Scientist: The target is an anti-sigma factor antagonist from Planctomycetota: MTERQHIVVTIIGELANVRFVDKRITDSANIEDLGEELFSLVTQDRMKHILLNFLGVEFMSSAALNKLITLDKKVKEVGGILRLCCLKDEIMEVFVLTRLNRVFDIRKTEAEALRAFGAES

The starting nanobody, numbered sequentially: QVQLQESGGGLVQAGGSLRLSCAGSGRTSSILAMAWFRQAPGKEREFVSSIILEAGLPVYRDSVKGRFTIARDNAANAVYLQMNSLKPEDTAVYYCAAFDLGYFKHYWGQGTQVTVSS

Modelled complex:
């Protein structure tokens, strides 16, 4: 398995708990690699439950958001669940205003997200 | 900064159609999404539709789904709202908005009046 450069994954039972290495998810060359790493959780690791923890992420480009939308589709295709947590307040405000919070299941904290998956935090 | 210019509003009979346009100018490279909101007299401003610019993903208020279509022009930071099967309830001032993650800024146009007569 190729080592992932842009995410750190911790397996908790059936859940892939994902942290991002970079504070700013903006580099176009890195966005394709990030996308492939995220998609491999479903296509290679066969994970159905994925938590993306954005703690420490200060900025996310529209291109990165496109990769998250694609990941959500892939997870749904296999009957899985994708949740996001710990979005910086300023990013979350944009999600609410654009109604992206209706597209993604977003929890404020990791503990809340883990409880939603039925795991104790 | 970003400046937004709306156009296309007007008076139309119920069942008719209008197309609203919103063009952005200025520093637009970090705009994540553009949206339409509307406000009728005595009511709160309400969400109508949004589009994520890179993904092309539209989101609609339930009451306009199937009647309104939001679309973008990749050659410009512009969005359109095609409004079909208009009802008197759609009468409002329609505002274009743009959301910038690079500076955490929200930009709003001055609004365009849409009036649907019965």
């Amino acid at each position: 398995m190729t080592e992932r450069q842009h995410i750190v994954v911790t397996i908790i039972g059936e859940l892939a708990n994902v942290r991002f290495v970079d504070k700013r998810i903006t580099d176009s060359a890195n966005i394709e690699d990030l996308g492939e790493e995220l998609f491999s959780l479903v296509t290679q690791d066969r994970m159905k439950h994925i938590l993306l923890n954005f703690l420490g992420v200060e900025f996310m480009s529209s291109a990165a958001l496109n990769k998250l939308i694609t990941l959500d589709k892939k997870v749904k295709e296999v009957g899985g669940i994708l949740r996001l947590c710990c979005l910086k307040d300023e990013i979350m405000e944009v999600f609410v205003l654009t109604r992206l919070n209706r597209v993604f299941d977003i929890r404020k904290t990791e503990a809340e997200a883990l409880r939603a998956f039925g795991a104790e935090s | 900064q970003v400046q937004l210019q709306e156009s296309g509003g007007g008076l139309v009979q119920a069942g008719g159609s209008l197309r609203l346009s919103c063009a952005g100018s200025g520093r637009t490279s970090s705009i994540l999404a553009m949206a339409w909101f509307r406000q009728a007299p005595g009511k709160e401003r309400e969400f109508v539709s949004s589009i994520i610019l890179e993904a092309g993903l539209p989101v609609y208020r339930d009451s306009v789904k199937g009647r309104f279509t939001i679309a973008r022009d990749n050659a410009a930071n512009a969005v359109y709202l095609q409004m079909n099967s208009l009802k008197p309830e759609d009468t409002a001032v329609y505002y274009c908005a743009a959301f910038d993650l690079g500076y955490f800024k929200h930009y709003w146009g001055q609004g365009t009046q849409v009036t649907v007569s019965s």

Colleague: All structures and binding changes here are predictions, not measurements.

Scientist: The first step makes Ser50Thr and Glu54Arg in the binder's CDR2, and Gly102Ser in CDR3. Ser50 hydrogen-bonds to the backbone of target Thr98, Glu54 touches target Ser62, and Gly102 grazes target Phe59. How well does this bind?

Colleague: Probably far less well. No reliable pose emerges, and no single edit can be blamed. The starting design remains our template, the best so far.

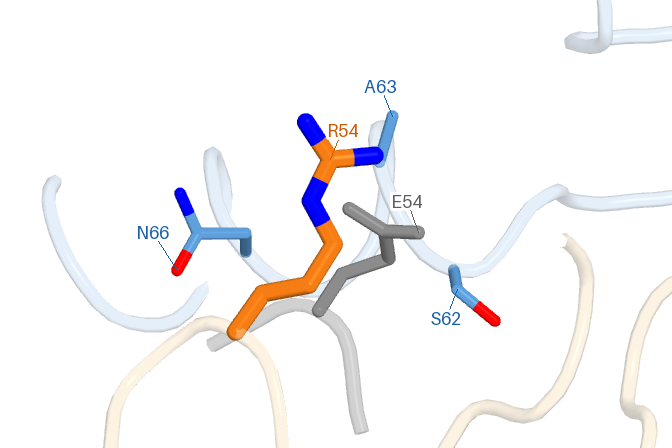
Glu54Arg near target Ser62, Ala63 and Asn66, with old side chains gray, new ones orange and target residues blue. These views use one predicted model apiece and draw its polar contacts as dashes; the text counts only contacts that most of the models share.

Scientist: In CDR3, Leu101 packs against target Ile91 and Val94, and Phe104 against Glu90. What happens with Leu101Phe and Phe104Arg?

Colleague: Predicted binding weakens. Arginine might seem a natural partner for Glu90, but there is no dependable pose to interpret.

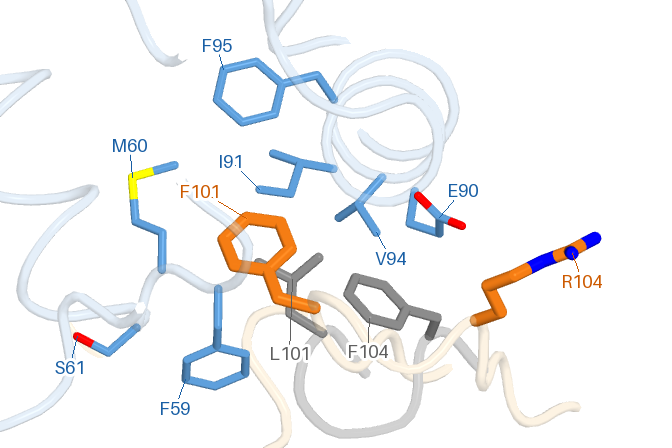
Leu101Phe and Phe104Arg near target Glu90, Ile91 and Val94.

Scientist: Rate Leu101Val alone, at that same contact with target Ile91 and Val94.

Colleague: Harmful, most likely. Valine keeps target Val94 and picks up Phe59, but loses Ile91. It may be too short to fill this hydrophobic patch.

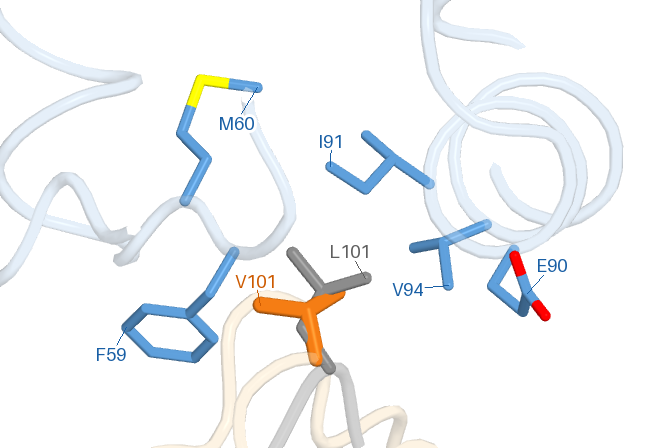
Leu101Val near target Phe59, Ile91 and Val94.

Scientist: CDR2's Ile52 rests on target Leu65 and Leu100, and Glu54 on Ser62. Before I order Ile52Trp with Glu54Tyr, do they hurt?

Colleague: Yes, binding is expected to suffer. The complex has no convincing pose; two large rings may crowd the target's helices.

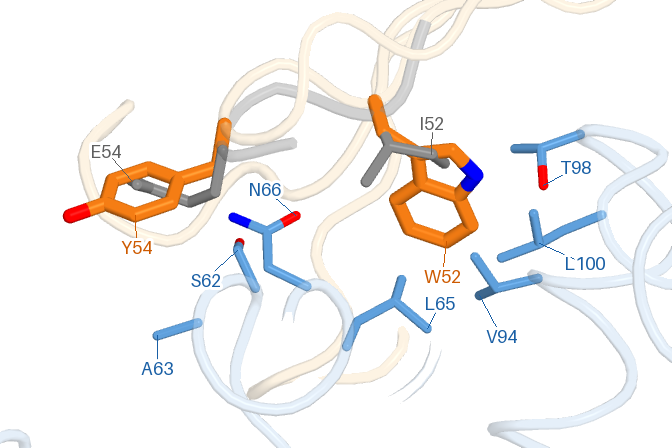
Ile52Trp and Glu54Tyr near target Ser62, Leu65 and Leu100.

Scientist: CDR2's Leu53 has no lasting contact, while Phe104 touches target Glu90. Predict how Leu53Asn with Phe104Thr affects complex formation.

Colleague: It is predicted to be about unaffected, so the template stays. Asparagine brushes target Ser62 and threonine still meets Glu90, suggesting that contact needs no ring.

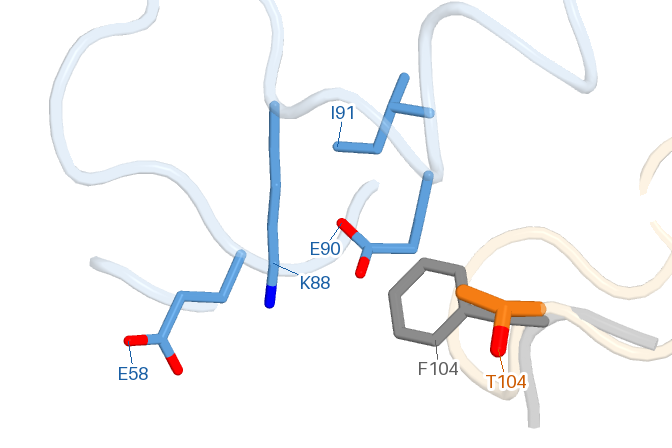
Phe104Thr near target Lys88, Glu90 and Ile91.

Scientist: CDR3's Phe99 lies against target Leu97 and Thr98. Claim: Phe99Met binds better than the template. Agree?

Colleague: Disagree; it is predicted to bind worse, with no trustworthy pose. Methionine is hydrophobic too, so the ring's shape may matter.

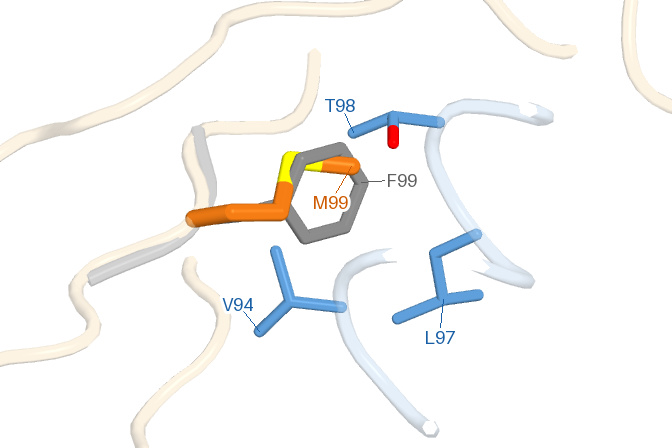
Phe99Met near target Val94, Leu97 and Thr98.

Scientist: CDR1's Leu32 touches target Ser62 and Leu65. How is binding after Leu32Pro, together with Phe99Leu and Leu101Phe at the hydrophobic contacts we just covered?

Colleague: Probably weaker. Phe101 reaches target Met60, Leu65, Ile91, Val94 and Phe95, but Pro32 loses Leu65 and Leu99 loses Thr98. More contacts at one position don't guarantee a better design.

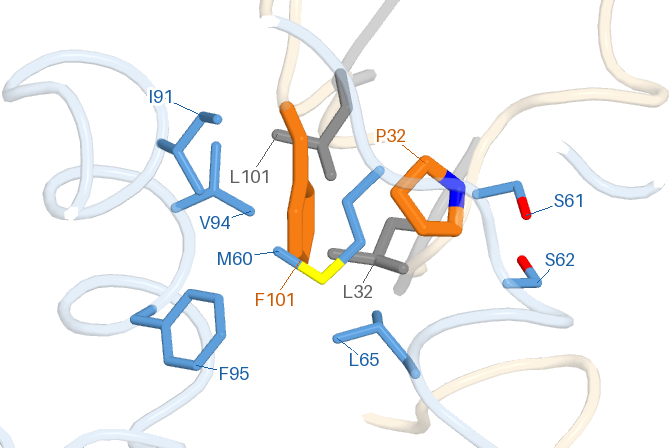
Leu101Phe and Leu32Pro near target Ser62, Leu65 and Val94.

Scientist: What happens with only Leu53Ser, where leucine has no steady partner?

Colleague: Predicted binding improves, making this the template. Serine has no steady partner either, but binder Ile52 gains target Ile69 and binder Glu54 gains Asn66. Perhaps the loop settles differently.

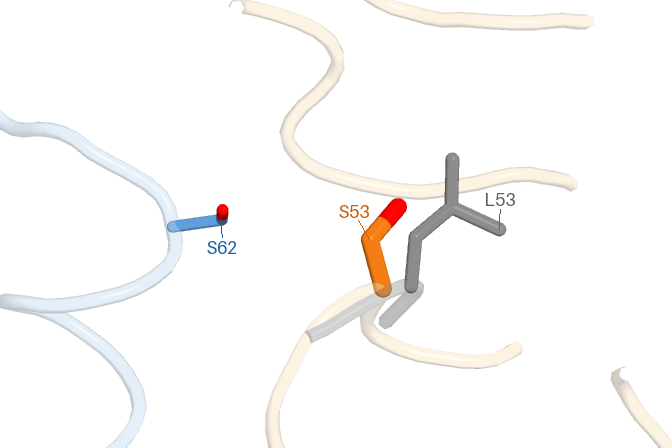
Leu53Ser near target Ser62.

Scientist: Rate Leu32Ala with Gly102Trp. Leu32 contacts target Ser62 and Leu65, and Gly102 only skims Phe59.

Colleague: Beneficial, most likely, and both carry forward. Alanine keeps only Ser62, while tryptophan spreads over target Arg24, Thr26 and Phe59. That added surface may help, though the edits aren't separated.

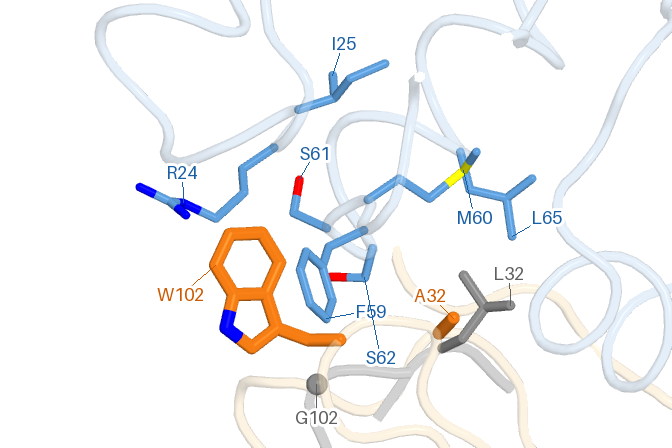
Leu32Ala and Gly102Trp near target Arg24, Phe59 and Ser62.

Scientist: CDR1's Ala33 touches target Thr98, and Glu54 now meets Ala63 and Asn66. Would Ala33Ile with Glu54Gln hurt?

Colleague: No, the pair is predicted to help and joins the template. Isoleucine reaches target Leu65, Thr98 and Leu100, plausibly filling hydrophobic space. Glutamine hardly touches Asn66, and binder Asp62 loses its salt bridge to target Arg102.

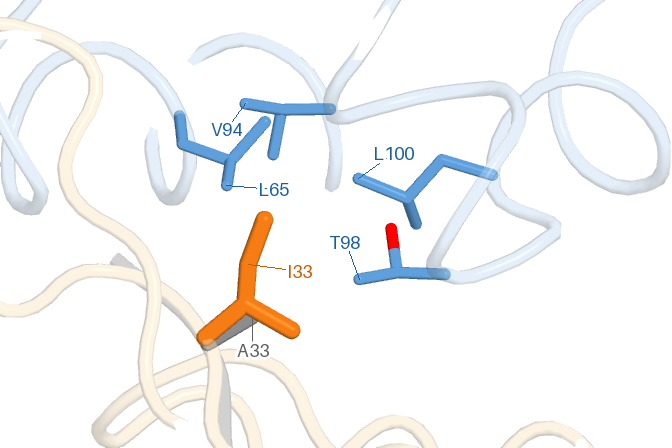
Ala33Ile near target Leu65, Thr98 and Leu100.

Scientist: Trp102 covers target Arg24, Thr26 and Phe59; Phe104 now touches Phe59, Lys88, Glu90 and Ile91. Predict the effect of Trp102Pro with Phe104His.

Colleague: Complex formation is predicted to be disfavoured. Proline retains only Phe59, and histidine only Glu90. Binder Leu101 also loses a backbone hydrogen bond to target Met60, possibly because proline constrains the loop.

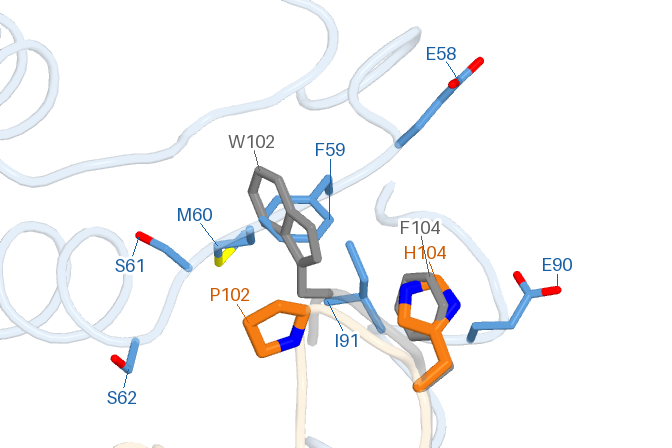
Trp102Pro and Phe104His near target Phe59, Met60 and Glu90.

Scientist: Ser50 packs against target Thr98 and bonds to its backbone. I claim Ser50Asn beats the template. Agree?

Colleague: No, it is expected to bind worse. Asparagine keeps the hydrogen bond but loses the packing, so a close fit seems to matter too.

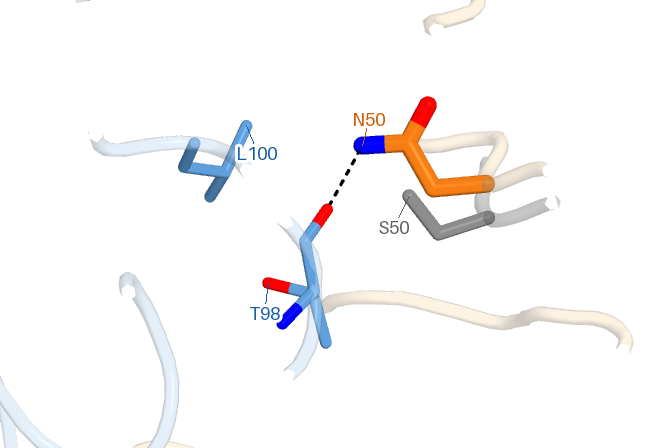
Ser50Asn near target Thr98 and Leu100.

Scientist: In CDR2, Ser53 grazes target Asn66 and Leu57 touches Val103. How is binding after Ser53Gly and Leu57Lys?

Colleague: Probably about as before, so neither is kept. Glycine still grazes Asn66, and lysine meets target Ile69 and Val103, its long carbon chain perhaps standing in for leucine.

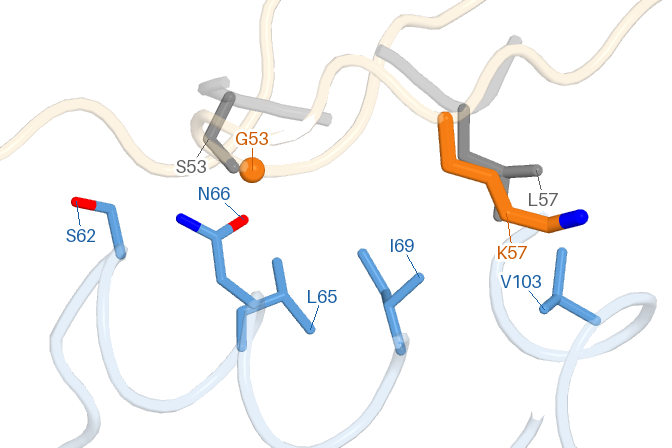
Leu57Lys and Ser53Gly near target Asn66, Ile69 and Val103.

Scientist: Ile52 contacts target Leu65, Ile69 and Leu100. Phe104 contacts Phe59, Lys88, Glu90 and Ile91, and CDR3's His106 touches Val94. What happens with Ile52Ala, Phe104His and His106Lys?

Colleague: Modelled binding improves, and all three enter the template. Lys106 packs on target Leu97 and forms a salt bridge with Glu93. His104 keeps phenylalanine's partners and hydrogen-bonds to the backbone of target Glu58. Ala52 makes little contact, but binder Ala55 now meets target Asn66 and Ile69. The polar pairings may contribute, although Phe104His also appeared in a weaker variant.

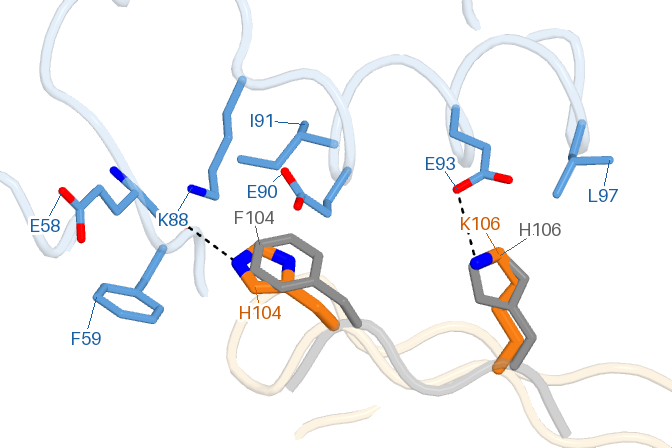
Phe104His and His106Lys near target Glu58, Glu93 and Leu97.

Scientist: Ile33 sits on target Leu65, Thr98 and Leu100. Leu101 touches target Met60, Ile91 and Val94, with a backbone bond to Met60. Rate Ile33Pro with Leu101Ile.

Colleague: Very harmful, most likely. Proline trades Leu100 for Val94, and isoleucine loses both Ile91 and the backbone bond. Valine lost Ile91 too, so branching near the backbone may fit poorly here.

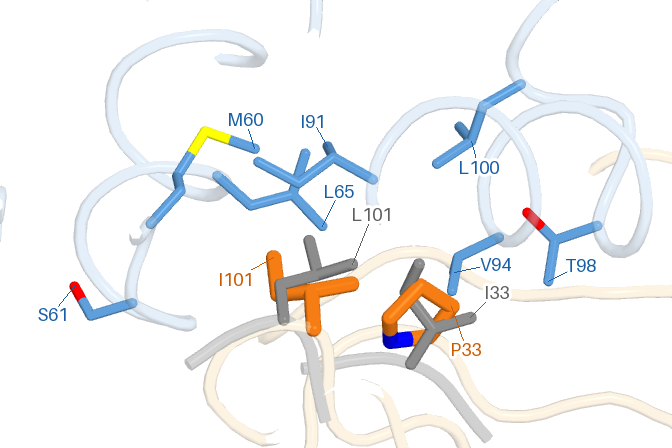
Leu101Ile and Ile33Pro near target Met60, Ile91 and Leu100.

Scientist: Ala32 touches target Ser62, and Phe99 now rests on Val94 and Thr98. Before I order Ala32Met with Phe99Lys, do they hurt?

Colleague: Yes, predicted binding suffers badly, and no reliable pose is found. Burying a charge against that largely nonpolar surface could be costly, though methionine may share the blame.

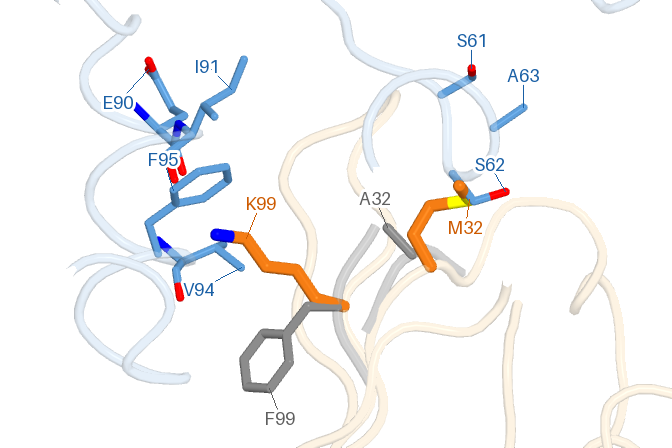
Ala32Met and Phe99Lys, overlaid on the template's pose, near target Ser62 and Val94.

Scientist: Ser53 brushes target Ser62. Trp102 spans target Arg24, Thr26, Phe59, Met60 and Ser61, with a backbone bond to Met60. Predict the outcome of Ser53Leu with Trp102Ile.

Colleague: Complex formation is predicted to be favoured, giving a new template. Leucine only brushes Ser62 and isoleucine keeps just Ser61. The contacts don't explain this gain, which also undoes an earlier helpful edit.

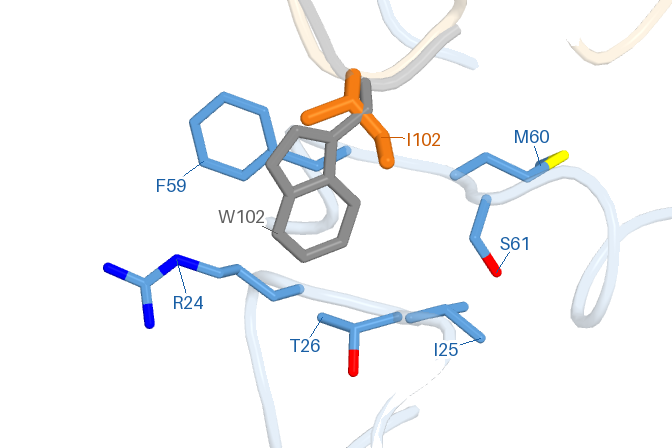
Trp102Ile near target Arg24, Phe59 and Ser61.

Scientist: Ser50 still packs on target Thr98 and bonds to its backbone. Claim: Ser50Leu is a better binder. Agree?

Colleague: Disagree; it is predicted to bind far worse. Leucine touches target Thr98 and Leu100 but cannot make the side-chain hydrogen bond. Binder Ile33, Leu57 and Val59 each lose a contact, suggesting its bulk displaces them.

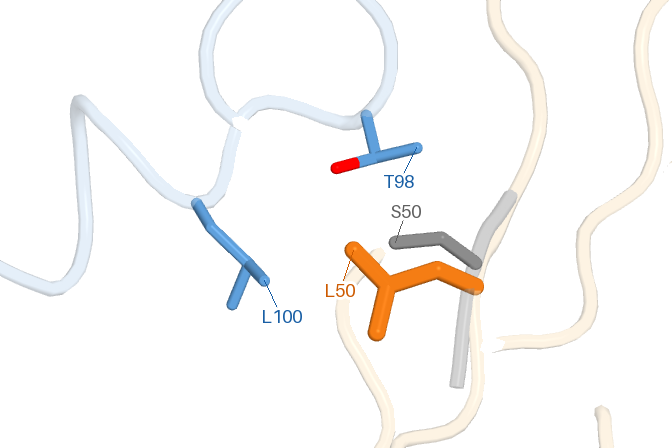
Ser50Leu near target Thr98 and Leu100.

Scientist: Which design comes out best overall?

Colleague: The template from the Ser53Leu and Trp102Ile step, with a confidently modelled interface and far better predicted binding than the start. It carries Leu32Ala, Ala33Ile, Ile52Ala, Glu54Gln, Gly102Ile, Phe104His and His106Lys.

Its sequence: QVQLQESGGGLVQAGGSLRLSCAGSGRTSSIAIMAWFRQAPGKEREFVSSIALQAGLPVYRDSVKGRFTIARDNAANAVYLQMNSLKPEDTAVYYCAAFDLIYHKKYWGQGTQVTVSS

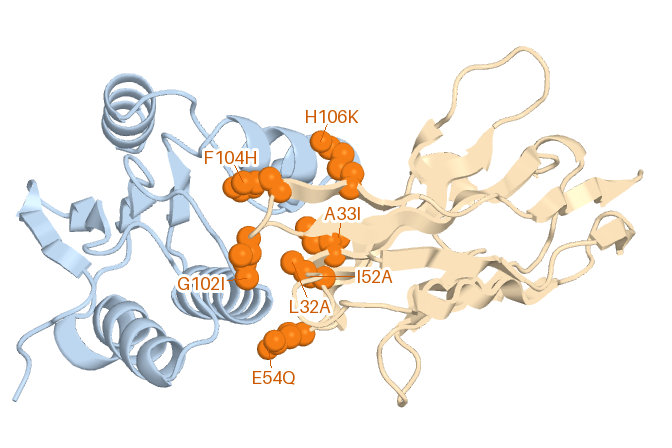
The final complex, target pale blue and binder pale orange, with side chains that differ from the start as orange spheres.

Scientist: What does this target want from a binder?

Colleague: The predictions favour well-fitted hydrophobic side chains against its helices: binder Ile33 on target Leu65, Thr98 and Leu100, Phe99 on Val94 and Thr98, and Leu101 on Met60, Ile91 and Val94. They also favour polar anchors: a small Ser50 bonded to target Thr98, Leu101's backbone bonded to Met60, His104 to Glu58, and Lys106 paired with Glu93. The evidence is clearest for Ser50, Phe99 and Leu101, where single edits each weakened predicted binding; most gains came in groups.

Binder positions 53 and 102 accept varied side chains, and alanine is enough at 32 and 52. The predictions argue against enlarging Ser50, replacing Phe99 or shortening Leu101 and, less certainly, against paired bulky rings at 52 and 54 or prolines in the contacting loops.